The target is a bacterial type II toxin-antitoxin system mRNA interferase toxin of the RelE/StbE family.

Target sequence: MEIKFTNKAQKQYANLPHTIQKKVDKQIVFLLQDHRHPSLNAKKYSTATGDLWQARIDKSYRLYFFIENPHYIVVSVINHPK

Starting nanobody, numbered sequentially along its chain: QVQLVETGGGLVQPGGSLRLSCAASGFTGIPIVIGWARQVPGKGLEWVSYIDTDGDTWYQDSVKGRFTISRDNAKSTVYLQMNSLKPEDTAVYYCATVYWDPEENVIKPSWGQGTQVTVSS

All structures and outcomes here are computed rather than measured, so real binding may differ.

## Round 1: Positions 52 and 58

What happens if the binder changes aspartate 52 to serine and tryptophan 58 to glycine? The design ranks far worse than its parent, the starting nanobody, and the model cannot place it reliably. In the parent, Asp52 forms a salt bridge with target Lys22, and Trp58 rests against target Phe30. Losing either the charge pair or the aromatic packing could be responsible.

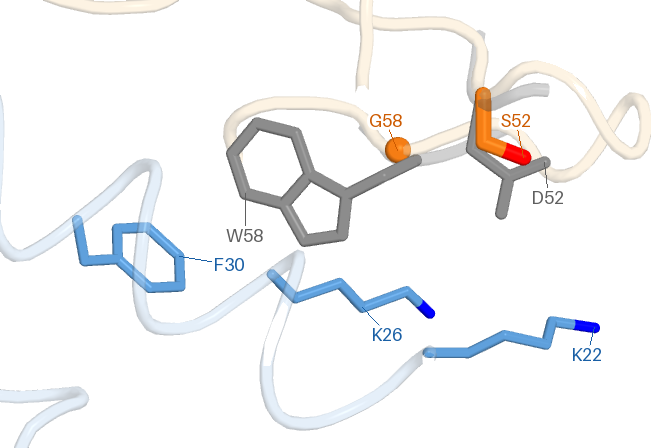
Aspartate 52 to serine and tryptophan 58 to glycine, with old side chains gray, new ones orange, and target Lys22, Lys26 and Phe30 blue. Throughout, dashed lines are the polar contacts of just the one model drawn; the description keeps to bonds found in a majority of the models.

## Round 2: Positions 100 and 108

How do tryptophan 100 to tyrosine and lysine 108 to arginine fare? They are predicted to improve binding, and this design becomes the parent. Arg108 keeps lysine's packing against target Glu2 and adds a salt bridge, while binder Ile107 gains packing against target Ile3. Trp100 only grazes target Gln10, and Tyr100 has no consistent partner. The salt bridge is a plausible cause, though the edits are not tested separately.

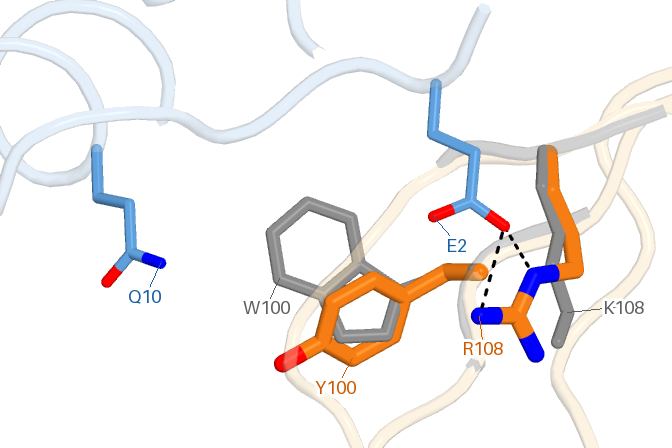
Lysine 108 to arginine and tryptophan 100 to tyrosine, with target Glu2 and Gln10.

## Round 3: Positions 31 and 109

What about proline 31 to isoleucine with proline 109 to glutamate? The calculation strongly disfavors the pair and finds no dependable binding arrangement. Pro31 has no regular target contact, but Pro109 lies against target Leu32. A charge may suit that greasy neighbor poorly, and replacing prolines could also loosen the loops.

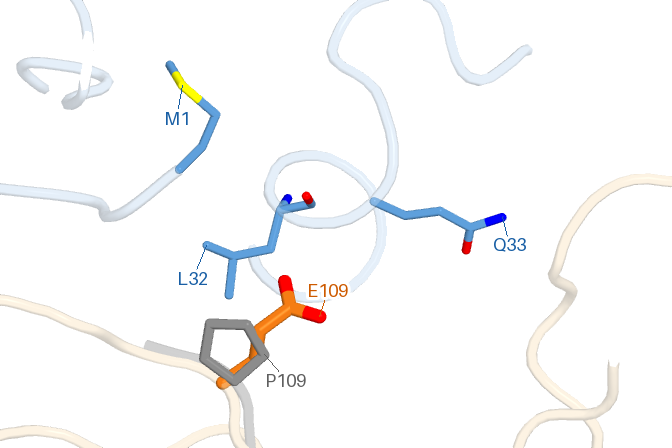
Proline 109 to glutamate, with target Met1, Leu32 and Gln33.

## Round 4: Positions 32, 106, 108 and 109

What comes of isoleucine 32 to phenylalanine, valine 106 to isoleucine, arginine 108 to lysine and proline 109 to valine? The design comes out far behind in the prediction. Phe32 keeps the contact with target Asp25 and also reaches Ile28, while Ile106 holds target Lys4 but loses Glu2. Lys108 still bridges to target Glu2, and Val109 still meets target Leu32. These modest shifts do not explain so large a drop.

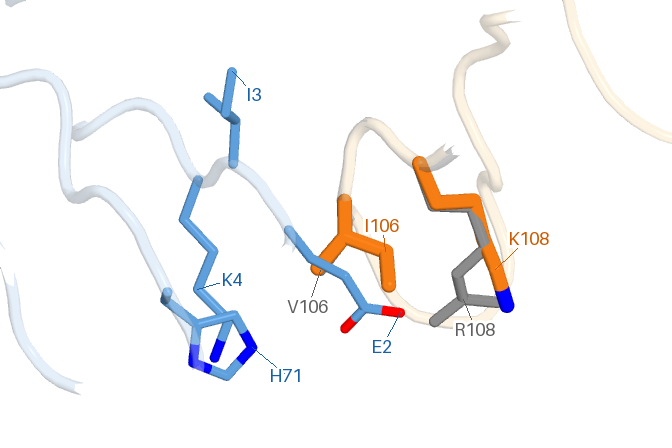
Valine 106 to isoleucine and arginine 108 to lysine, with target Glu2 and Lys4.

## Round 5: Positions 103 and 109

Where do glutamate 103 to valine and proline 109 to glutamate lead? They are expected to hurt considerably. Position 103 has no lasting target contact either way, and Glu109 largely gives up proline's packing against target Leu32. Elsewhere, target Gln33 trades packing with binder Trp47 for a backbone hydrogen bond with binder Leu45, and binder Trp58 reaches target Lys26. Glu109, shared with round 3, is the natural suspect.

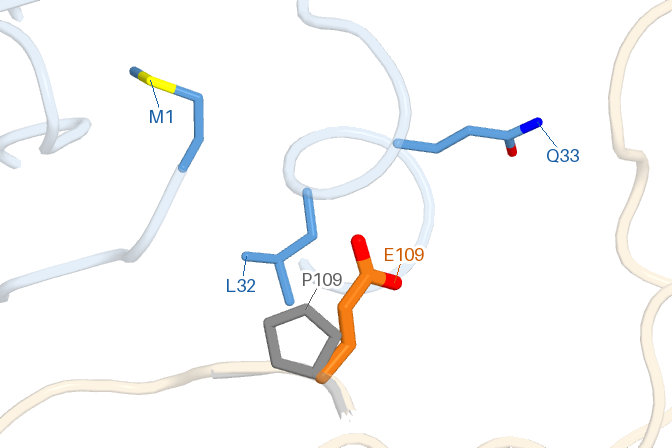
Proline 109 to glutamate, beside target Leu32 and Gln33.

## Round 6: Positions 50 and 107

What follows from tyrosine 50 to lysine and isoleucine 107 to valine? They are predicted to impair binding severely, leaving the complex uncertain. In the parent, Tyr50 leans on target Val29. Ile107 hydrogen-bonds backbone to backbone with target Ile3 and nestles among Ile3, Phe5 and Ile28. Valine may underfill that hydrophobic patch, while lysine puts a charge near a nonpolar surface.

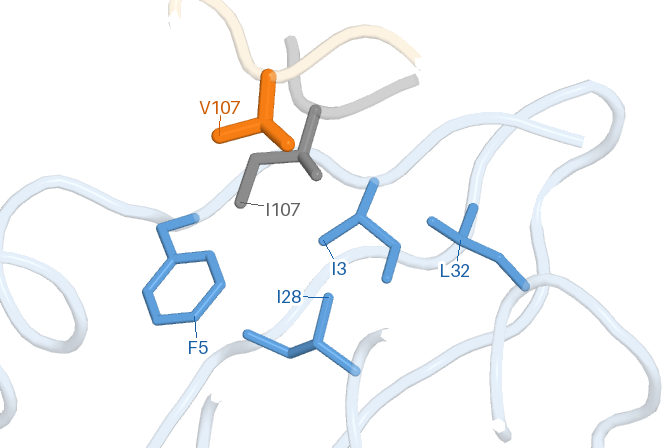
Isoleucine 107 to valine, overlaid on the parent's pose, with target Ile3, Phe5 and Ile28.

## Round 7: Positions 32, 50, 107 and 108

How does the model judge isoleucine 32 to threonine, tyrosine 50 to tryptophan, isoleucine 107 to proline and arginine 108 to glutamate? The set ranks far worse, with no trustworthy placement. Proline lacks a backbone amide hydrogen and could disrupt pairing with target Ile3, and Glu108 would face the like charge of target Glu2. The other edits may disturb the parent's packing against target Asp25 and Val29.

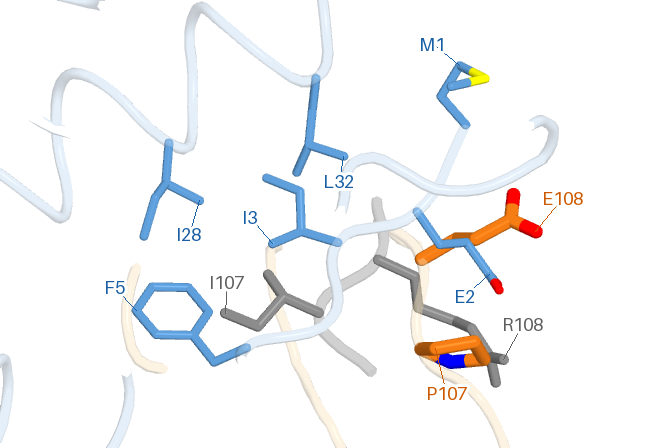
Isoleucine 107 to proline and arginine 108 to glutamate, overlaid on the parent's pose, with target Glu2, Ile3 and Phe5.

## Round 8: Positions 50 and 107

Do tyrosine 50 to glutamine and isoleucine 107 to methionine change the picture? They are heavily disfavored by the calculation. Met107 retains isoleucine's partners, but Gln50 only brushes target Lys26 and Val29. Binder Val33 and Trp47 lose target Val29 and Gln33, respectively. New contacts, including a backbone hydrogen bond between binder Asn105 and target Phe5, apparently do not compensate.

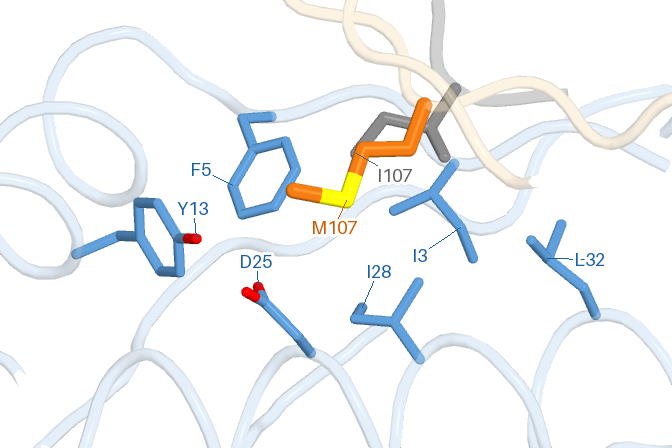
Isoleucine 107 to methionine, with target Ile3, Phe5 and Ile28.

## Round 9: Positions 53 and 104

What is the effect of threonine 53 to serine and glutamate 104 to arginine? The pair comes out ahead in the prediction and is carried forward. Glu104 sits near the like charge of target Glu2, whereas Arg104 forms a salt bridge with it. Position 53 has no stable target contact, and binder Ile107 loses its packing against target Ile3. Turning repulsion into attraction is an appealing explanation, but Ser53 may contribute indirectly.

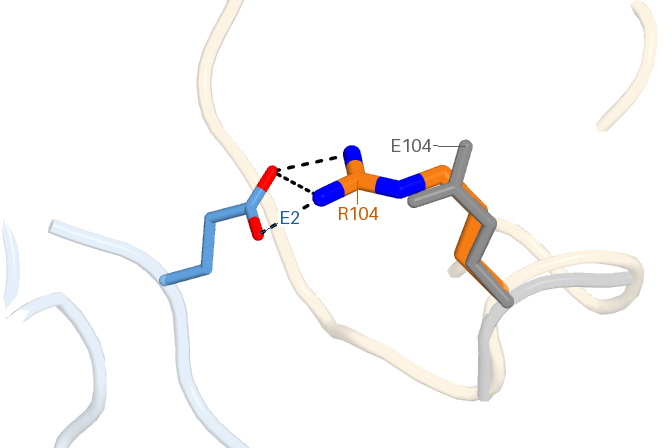
Glutamate 104 to arginine, with target Glu2.

## Round 10: Positions 32 and 108

How about isoleucine 32 to tryptophan and arginine 108 to tyrosine? A large loss in binding is predicted. Trp32 adds target Ile28 to the existing Asp25 contact, while Tyr108 touches target Glu2 without a salt bridge. Binder Val98 also loses target Val29. The missing charge may matter, as may bulk at 32, echoing round 4.

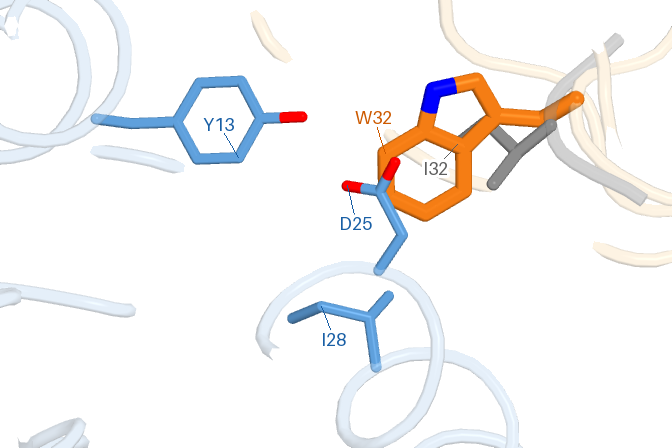
Isoleucine 32 to tryptophan, with target Tyr13, Asp25 and Ile28.

## Round 11: Positions 29, 34, 54 and 109

What results from glycine 29 to leucine, isoleucine 34 to leucine, aspartate 54 to glutamate and proline 109 to serine? The calculation favors this design, making it the new parent. Glu54 preserves aspartate's hydrogen bond to target His18 and salt bridge with Lys22, and positions 29 and 34 still lack regular target contacts. Ser109 merely skims target Leu32, while binder Trp47 and Tyr50 lose packing against target Gln33 and Val29, respectively. The contacts do not explain the gain.

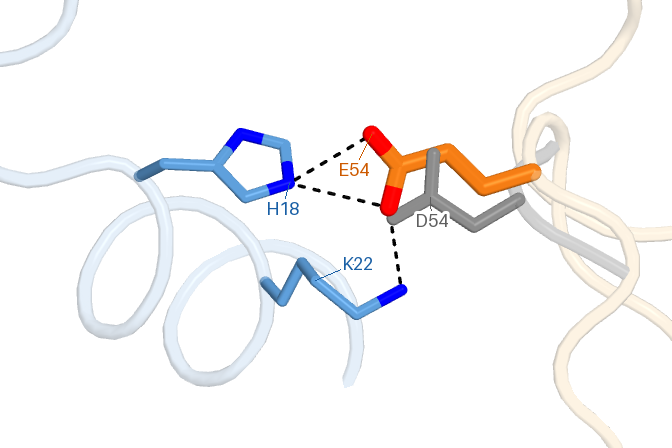
Aspartate 54 to glutamate, with target His18 and Lys22.

## Round 12: Positions 50 and 54

What do tyrosine 50 to arginine and glutamate 54 to leucine do? They are expected to hurt greatly, and no convincing complex emerges. Leucine cannot reproduce Glu54's polar bonds to target His18 and Lys22. Tyr50 now only grazes target Lys26 and Val29, but an arginine there might repel that lysine.

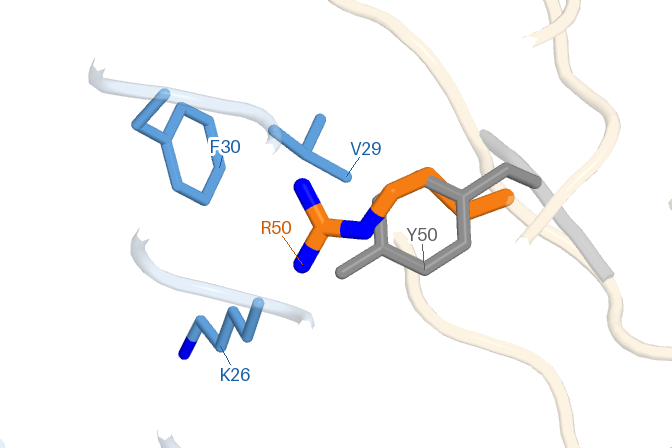
Tyrosine 50 to arginine, overlaid on the parent's pose, with target Lys26, Val29 and Phe30.

## Round 13: Positions 54 and 104

What if glutamate 54 to aspartate and arginine 104 to glutamate restore the starting residues? The prediction is essentially level, so the parent stays. Asp54 bonds to target His18 and Lys22 just as Glu54 does. Glu104 swaps the salt bridge with target Glu2 for a like-charge encounter, which cautions against crediting round 9 to that bridge alone.

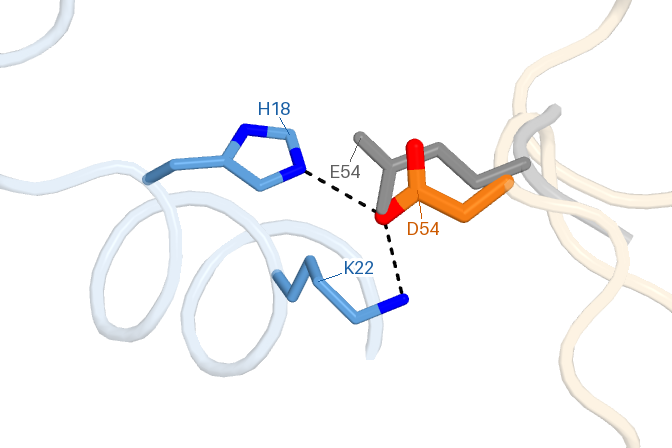
Glutamate 54 to aspartate, with target His18 and Lys22.

## Round 14: Positions 104, 105, 107 and 109

How does the CDR3 loop take arginine 104 to histidine, asparagine 105 to glycine, isoleucine 107 to proline and serine 109 to aspartate? The variant falls far behind in the prediction, and its position on the target is unresolved. Asn105 and Ser109 touch the target only lightly in the parent, but Arg104 bridges to target Glu2 and Ile107 pairs with the backbone of target Ile3. Proline may break that pairing, though its effect is not isolated.

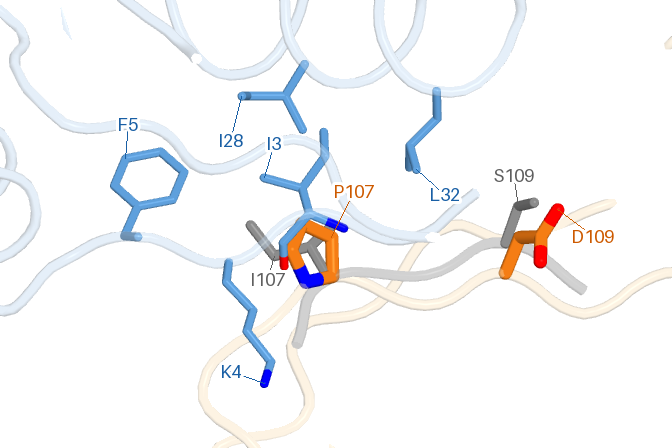
Isoleucine 107 to proline and serine 109 to aspartate, overlaid on the parent's pose, with target Ile3, Phe5 and Leu32.

## Round 15: Positions 53 and 104

And serine 53 to threonine with arginine 104 to glutamate? This reversal of round 9 ranks worse. Position 53 still has no firm target contact, and Glu104 again replaces the salt bridge to target Glu2 with a like charge. Since round 13 tolerates that edit, its cost seems to depend on the accompanying change, or Ser53 itself matters.

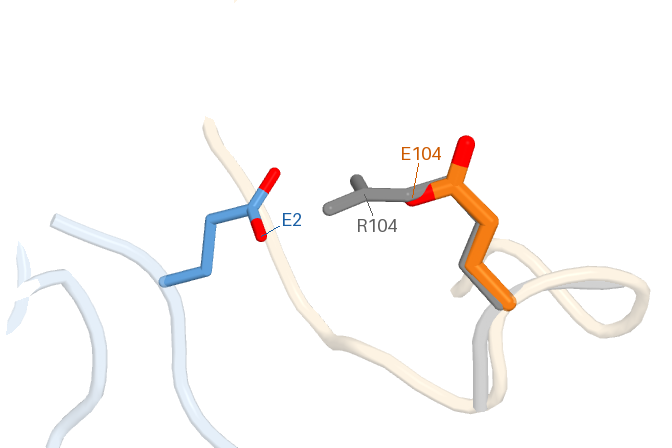
Arginine 104 to glutamate, with target Glu2.

## Round 16: Positions 98 and 109

What does the calculation make of valine 98 to isoleucine and serine 109 to phenylalanine? It disfavors them sharply. Ile98 keeps target Val29 and Leu32, and Phe109 restores packing against Leu32. Binder Tyr50 and Ile107 regain packing with target Val29 and Ile3, respectively, while binder Trp47 loses target Phe30. Crowding is possible, but the contacts give no clear explanation.

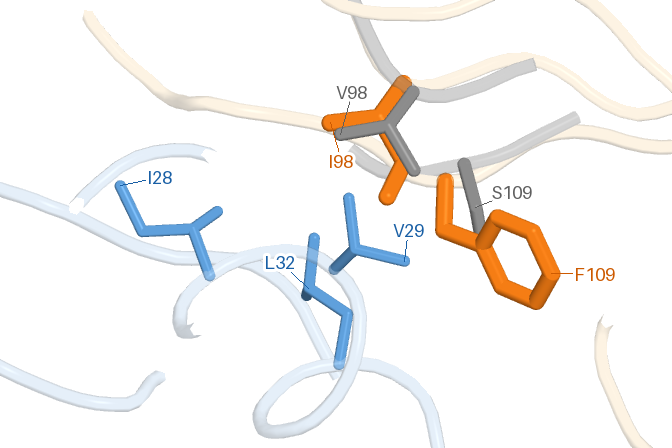
Valine 98 to isoleucine and serine 109 to phenylalanine, with target Ile28, Val29 and Leu32.

## What the predictions favor

The best design comes from round 11 and includes the edits of rounds 2 and 9. It ranks far better than the start, with a confidently predicted interface.

Final sequence: QVQLVETGGGLVQPGGSLRLSCAASGFTLIPIVLGWARQVPGKGLEWVSYIDSEGDTWYQDSVKGRFTISRDNAKSTVYLQMNSLKPEDTAVYYCATVYYDPERNVIRSSWGQGTQVTVSS

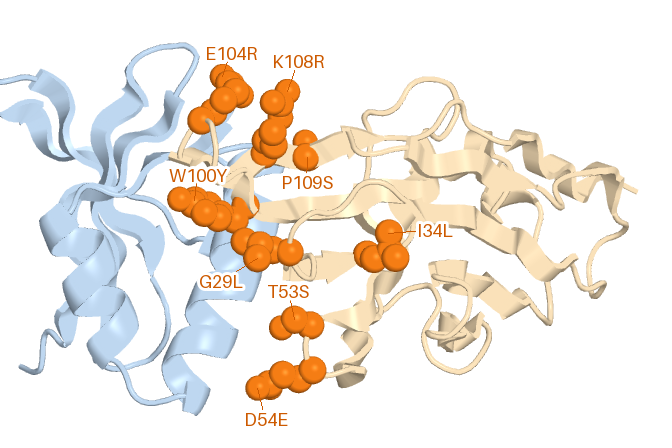
The final complex, with the target pale blue, the binder pale orange and side chains that differ from the start as orange spheres.

Along the target's helical surface, the predictions favor an acidic cluster beside a hydrophobic face. Binder Asp52, Glu54 and Asp56 surround target Lys22, and either acid at 54 also reaches target His18. Binder Val33, Trp47, Trp58 and Val98 cover target Val29, Phe30 and Leu32. At the edges, binder Ile32 meets target Asp25, and binder Leu45 makes a backbone hydrogen bond to target Gln33.

Along the target's N-terminal strand, they favor binder Ile107, which pairs with the backbone of target Ile3 and fits against Phe5 and Ile28. Binder Val106 lies against target Glu2 and Lys4, and arginines at 104 and 108 complement Glu2, although the evidence for 104 is mixed.

The changes to avoid are inferred from combined edits: removing the acids facing target Lys22, or replacing the binder's Tyr50, Trp58 or Ile107. Designs with aromatics at binder position 32, or with acidic or larger hydrophobic residues at 109, are also disfavored, even when they gain contacts.